# Mutating a minibinder against an AbiEii/AbiGii family toxin

The target is a nucleotidyl transferase AbiEii/AbiGii toxin family protein from Schleiferilactobacillus harbinensis: MQFRTFPQEQIIADKAVTLLQREEANTRAKDSYDLYALTTMEQKDWDWPSLRTAFAKTARKKGLPLPTLTELSDVLVRLKNSNALQSNWVRYQKEHEFARGIDYETVMGTIGDLLQRLINIGN

The starting design is a 66-residue minibinder: EEWDWELVDYDEFTEEEQELLLEHFGVNSEDDDVDVGYARSESGKTLLVAYSLLDGKSTLEAFLVQ

Structure prediction before any mutation:
């Protein structure tokens, strides 16, 4: 039996939930890169209802209560100010030349926008 | 047939599954650049999966465990 594709929507959902669960304790810079790359480089016209559905389903499966927008804002401030995450990003950039031109602030800004859209039920 | 996709931490695999990950995908516990997990079908089939995204290039490998 041959597998066609691994749904990129599910990868986004999984890594977004993991980041929210672990917050500053999430030291895997690859997760941040994947969220950035998938939302900016790989596909620009996501089906956001599908993404929100995958995210909510994954959060439920992993036991993550969905944050309010205020709670999300607090998490994002902590992530942006985390010396540990920033150091891990710099190390990732040294190990992976394709990440050199993407500074930490840009990655976290993109992830913040993504998470706000995943949490915020649109009009 | 629909598949239920789940990425999991490497240490959650059994020793036998870890051996299969190494044998078929070349993945061990020190690989930070690869996401590993399961895909399960409604009929009860299970794949081990390995996914990576490097420099915008995605790679997916799968191995049927049954």
């Amino acid at each position: 039996m041959q597998f066609r594709t691994f749904p990129q929507e599910q990868i986004i959902a999984d890594k977004a939930v993991t980041l929210l669960q672990r917050e500053e304790a999430n030291t895997r810079a690859k997760d941040s890169y994947d969220l950035y790359a998938l939302t900016t480089m790989e596909q620009k016209d996501w089906d956001w209802p599908s993404l929100r559905t995958a995210f909510a389903k994954t959060a439920r499966k992993k036991g993550l209560p969905l944050p309010t927008l205020t709670e999300l804002s607090d998490v994002l401030v902590r992530l942006k100010n985390s010396n540990a995450l920033q150091s891990n990003w710099v190390r990732y950039q040294k190990e992976h030349e394709f990440a050199r031109g993407i500074d930490y602030e840009t990655v976290m800004g993109t992830i913040g926008d993504l998470l706000q859209r995943l949490i915020n039920i649109g009009n | 047939e629909e598949w239920d996709w789940e990425l999991v931490d490497y240490d959650e695999f059994t020793e036998e599954e870890q051996e299969l990950l190494l044998e078929h995908f070349g993945v061990n516990s020190e690989d930070d650049d690869v996401d590993v997990g399961y895909a399960r079908s409604e009929s009860g089939k299970t794949l081990l999966v390995a996914y990576s995204l490097l420099d915008g290039k995605s790679t997916l490998e799968a191995f049927l465990v049954q």

At the start, binder W3, W5, L47, V49, L60 and A62 gather around target F3, with W5 and L60 also reaching target F6. Binder L7 rests against target D14, binder Y51 against I11, and binder L53 against D34, A37 and L38. Binder D9 forms a salt bridge with target R28, and binder D35 with K15 and K30. All structures and binding effects here are computed, not measured.

## D4A and L53F

What is the predicted binding outcome of D4A with L53F? No meaningful shift. Binder position 4 has no stable contact either way. On strand 3, phenylalanine keeps target A37 and L38 and trades D34 for M41, apparently an even exchange.

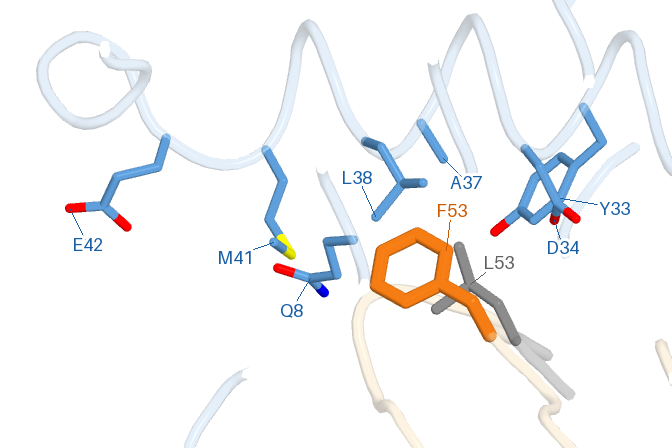
L53F near target A37, L38 and M41, with the old side chain gray, the new one orange and target residues blue. Each close-up shows one of several predicted models, with close polar atoms joined by dashes; the description keeps to bonds found in a majority of the models.

## D33N and L54K

True or false: D33N with L54K is predicted to favor binding. False; binding looks unaffected. Binder residue 33 gives up a hydrogen bond to target H96 and leans on K30 instead, while lysine only grazes target F98, where leucine was packed.

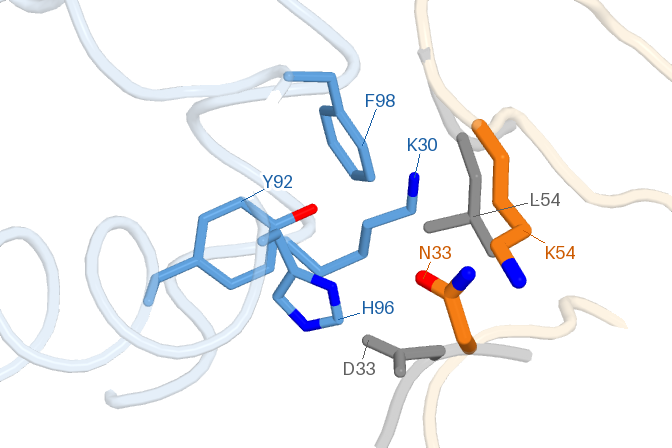
D33N and L54K near target K30, H96 and F98.

## D55E and L60I

Is D55E with L60I deleterious to predicted binding? No, it is neutral. Glutamate loosens the binder loop's contact with target F98, and isoleucine lies against target P7 in place of F3 and F6.

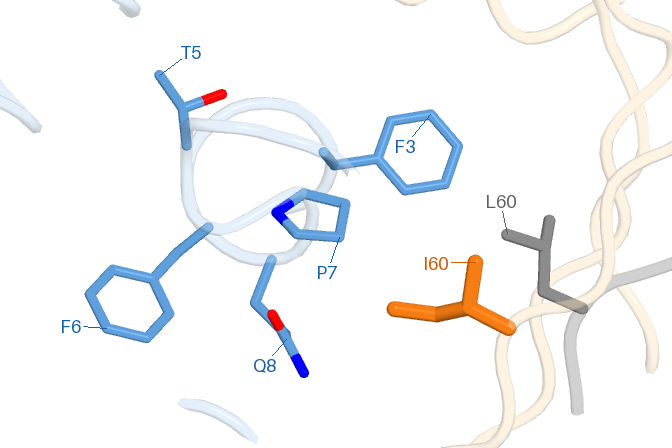
L60I near target F3, F6 and P7.

## W5F and D35A

Are W5F and D35A bad news for predicted binding? Yes, they are. Binder W5 spans target F3, T5, F6, P7 and Q10, and binder D35 pairs with K15 and K30. A smaller ring or a lost charge could each hurt, but the variant cannot be placed reliably, so the cause is uncertain.

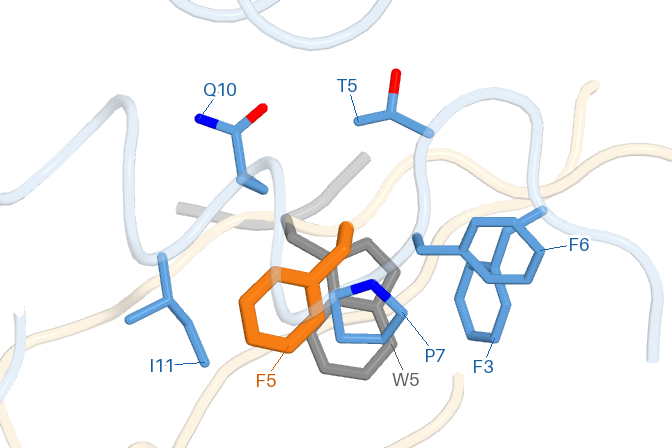
W5F near target F3, F6, P7 and Q10.

## L53V and L60M

What do L53V and L60M do to modelled binding? Nothing meaningful. The shorter valine only brushes target Y33, D34, A37 and L38, while methionine keeps target F3 and F6 and adds P7. Loss and gain may cancel, and the starting design stays.

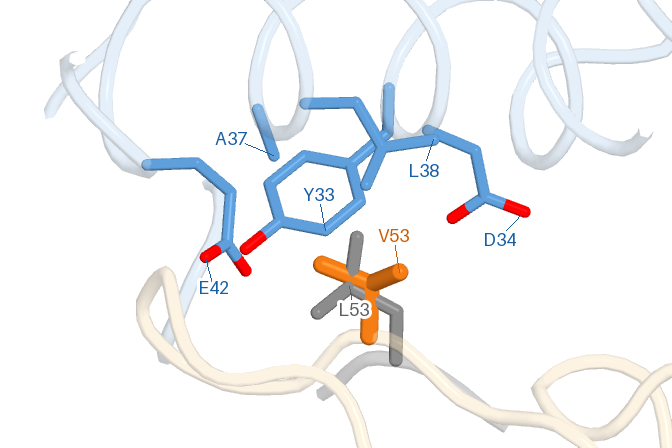
L53V near target Y33, D34, A37 and L38.

## L60Q

True or false: L60Q is expected to favor binding. True, and it is carried forward. Leucine on strand 4 offers only nonpolar contact with target F3 and F6. Glutamine lies against target T5 and F6 and hydrogen bonds to the F6 backbone, which suggests that this loop rewards a polar partner. Backbone hydrogen bonds also appear from binder L7 to target K62 and from binder D32 to target R28.

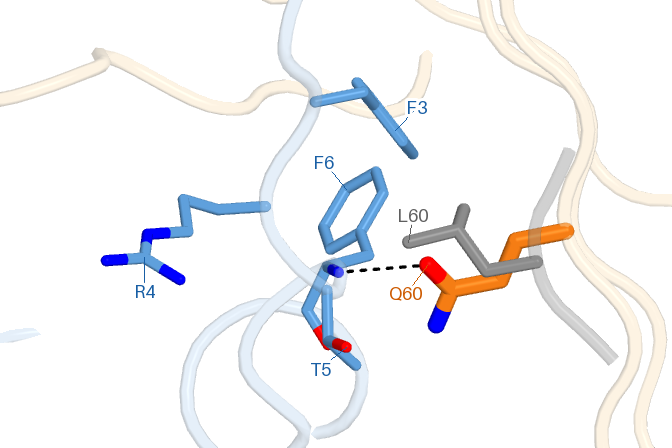
L60Q near target R4, T5 and F6.

## Y51W and S58I

Is Y51W with S58I deleterious to computed binding? No, it is advantageous, and both mutations are kept. Tryptophan retains tyrosine's contact with target I11, and its larger ring also reaches D34. Isoleucine lightly touches target Q8 and L38, where serine has no lasting contact. Broader coverage of these helices may explain the gain.

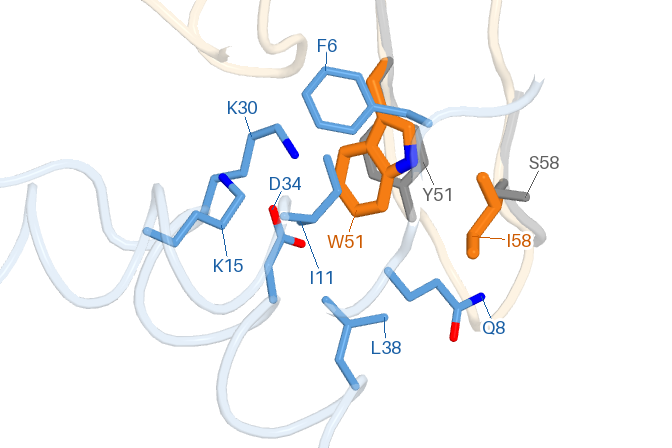
Y51W and S58I near target Q8, I11, D34 and L38.

## D9Y and S52P

May we ask whether D9Y with S52P is bad news for predicted binding? Yes, very bad news. Tyrosine removes the charge that now pairs with target R22. Binder S52 only skims target K30, but proline lacks a backbone NH and may disrupt strand 3. Both explanations are tentative, as the variant has no dependable bound structure.

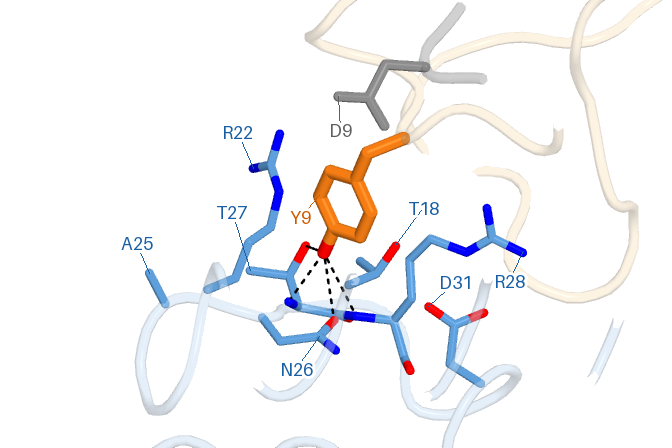
D9Y near target T18, R22 and R28.

## L54E and A62S

What is the predicted outcome of L54E with A62S? An improvement, and this becomes the best design so far. Glutamate rests on target F98 as leucine does, and binder position 62 has no stable contact before or after. A backbone hydrogen bond to target R28 passes from binder V34 to D32, but the contacts do not clearly explain the gain.

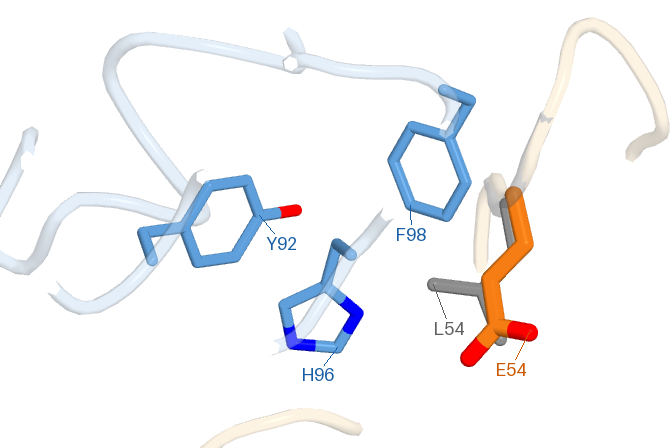
L54E near target Y92, H96 and F98.

## L47F and Q60N

True or false: relative to the best design so far, L47F with Q60N would favor modelled binding. False; it would strongly disfavor it. Phenylalanine reaches target R4 where leucine currently has no firm contact, and asparagine keeps the bond to the target F6 backbone. However, binder E6, L7 and D32 lose their respective contacts with target K61, K62 and R28. The added bulk or the shorter amide may shift the binder.

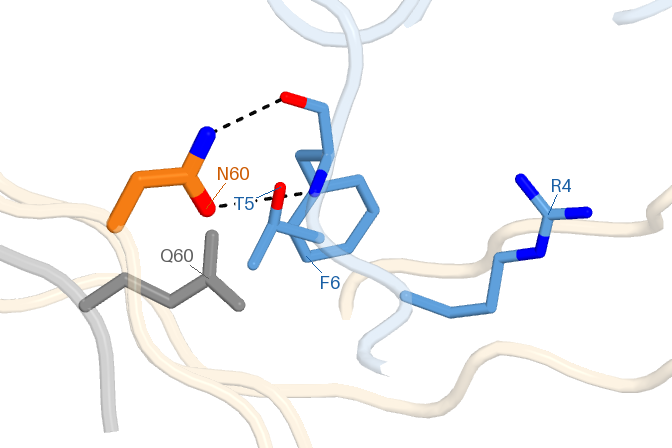
Q60N near target R4, T5 and F6.

## D32E and D55N

Is D32E with D55N deleterious to predicted binding? No, it is neutral, and neither mutation is kept. Binder residue 32 swaps its backbone hydrogen bond to target R28 for glancing contact with R28 and K30. Asparagine sits on target F98 as aspartate does, so that contact seems not to need a charge.

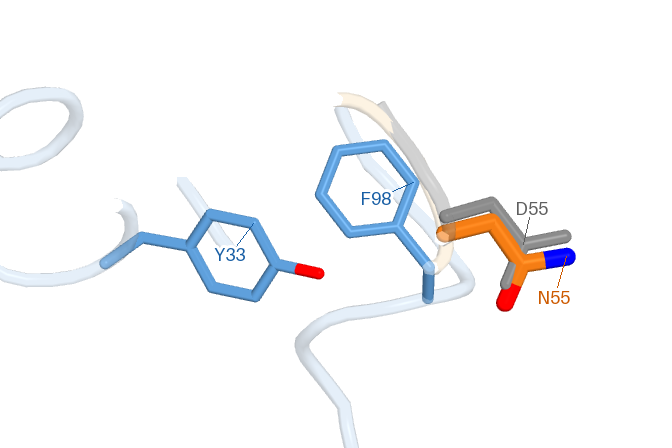
D55N near target Y33 and F98.

## V49F

Is V49F bad news for computed binding? Yes, very bad. Valine on strand 3 just brushes target F6, while phenylalanine presses against it. Meanwhile, binder E6 loses target K61 and binder I58 loses target Q8. The ring probably takes up too much room and unsettles the rest of the interface.

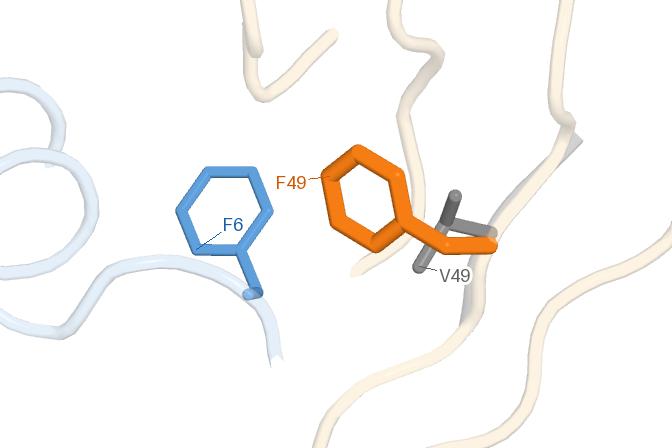
V49F beside target F6.

## W51Y

What is the modelled binding outcome of W51Y? A reduction. Returning to tyrosine preserves contact with target I11 but loses D34, and binder D32 loses its backbone bond to target R28. This single mutation shows that tryptophan contributes in its own right, probably by spanning both I11 and D34.

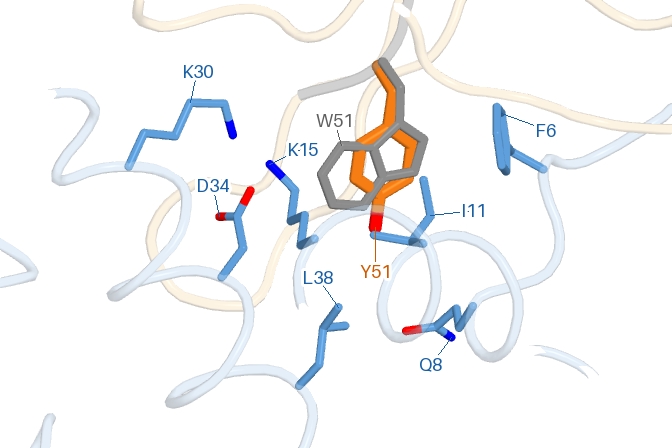
W51Y near target I11 and D34.

## Y38R and R40V

True or false: Y38R with R40V is predicted to favor binding. True, and both are carried forward. Neither strand 2 position has a stable target contact before or after. Binder L47 gains contact with target R4, and binder E6 stops packing against target K61. The benefit is presumably indirect, perhaps reflecting valine's preference for strands.

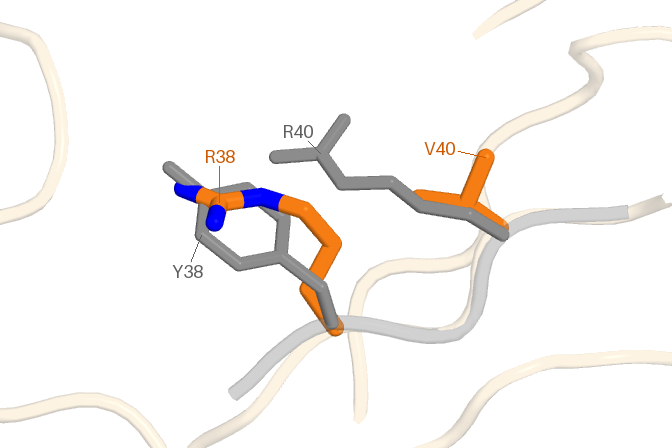
Y38R and R40V, with no target residue close enough to be drawn.

## L7Y and Q60E

Is L7Y with Q60E deleterious to predicted binding? Yes, severely. Binder L7 fits among target F6, I11, D14 and K15, whereas the larger tyrosine loses I11 and K15. Binder Q60 now hydrogen bonds to the backbone of target R4 and F6. Glutamate keeps only the F6 bond, plausibly because its charged side chain cannot donate a hydrogen.

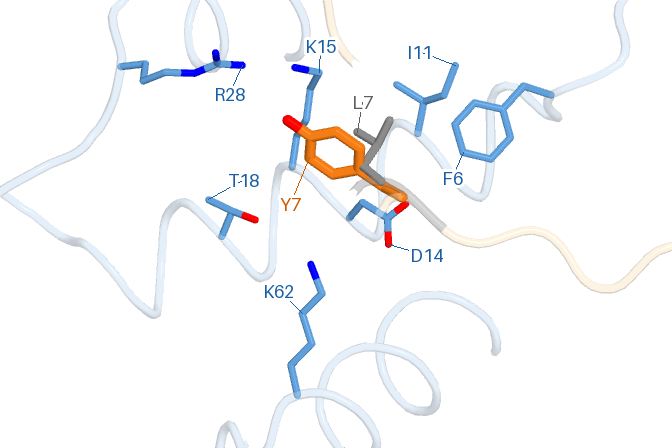
L7Y near target F6, I11, D14 and K15.

## D4K and I58L

May we ask whether D4K with I58L is bad news for modelled binding? Yes, by a wide margin. Binder D4 now forms a salt bridge with target K61, which lysine cannot make. Leucine keeps isoleucine's contact with target Q8, and binder Q60 loses its bond to target R4. Charge reversal seems the likelier cause, though it is not tested alone.

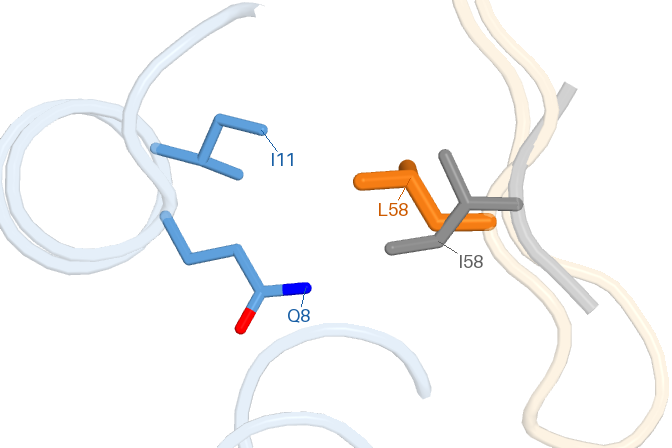
I58L near target Q8 and I11.

## W5D and D32L

What do W5D and D32L do to predicted binding? They reduce it. Binder W5 lies along target R4 through P7. Aspartate forms a salt bridge with R4 and touches F6, P7 and Q10, but offers much less surface. Binder residue 32 also loses its backbone bond to target R28, and the new charge pair apparently cannot cover these losses.

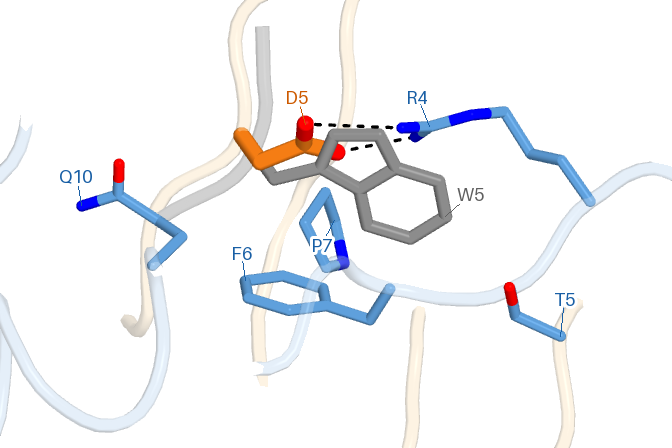
W5D near target R4, F6, P7 and Q10.

## L7R and E54M

True or false: L7R with E54M would favor computed binding. False; it would greatly disfavor it. Arginine keeps target D14 and adds a hydrogen bond to T18, but abandons leucine's packing with F6, I11 and K15 and brings positive charge near K15 and R28. Methionine stays on target F98 as glutamate does, so suspicion falls mainly on arginine.

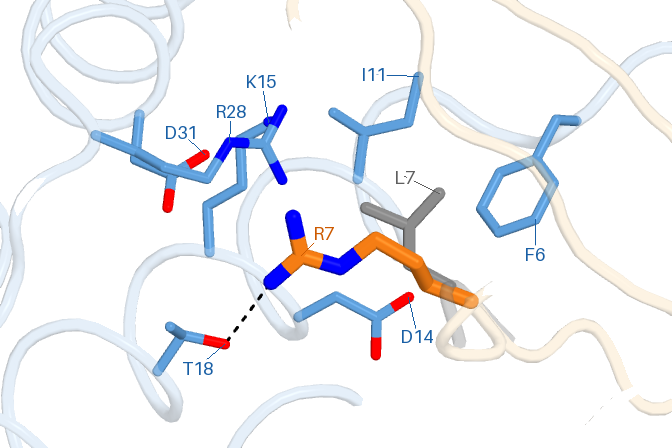
L7R near target D14, K15, T18 and R28.

## The best design and what this target wants

The best design overall carries Y38R, R40V, Y51W, L54E, S58I, L60Q and A62S: EEWDWELVDYDEFTEEEQELLLEHFGVNSEDDDVDVGRAVSESGKTLLVAWSLEDGKITQESFLVQ

It is predicted to bind far better than the starting design, and its interface is modelled with confidence.

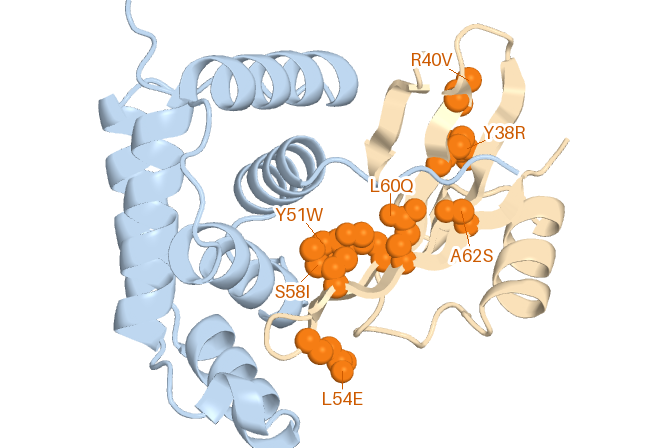
The final complex, with the target pale blue, the binder pale orange and side chains that differ from the start as orange spheres.

The predictions favor glutamine at binder position 60, to hydrogen bond with the backbone of target R4 and F6, and tryptophan at 51, to cover target I11 and D34. They also prefer compact valine to phenylalanine at 49, beside target F6. Single mutations support all three choices.

Paired mutations suggest, less firmly, keeping binder W5 along the target's R4 to P7 loop and binder L7 against target F6 and I11. They also support acidic side chains facing the target's basic ones: binder D4 with K61, D9 with R22, and D35 with K15, R28 and K30. Binder positions 53 to 55, near target L38 and F98, appear more tolerant.

The predictions argue against extra bulk at binder position 49 and, more tentatively, against large side chains at 7, positive charge at 4 or 7, proline in strand 3, and shortening or charging Q60.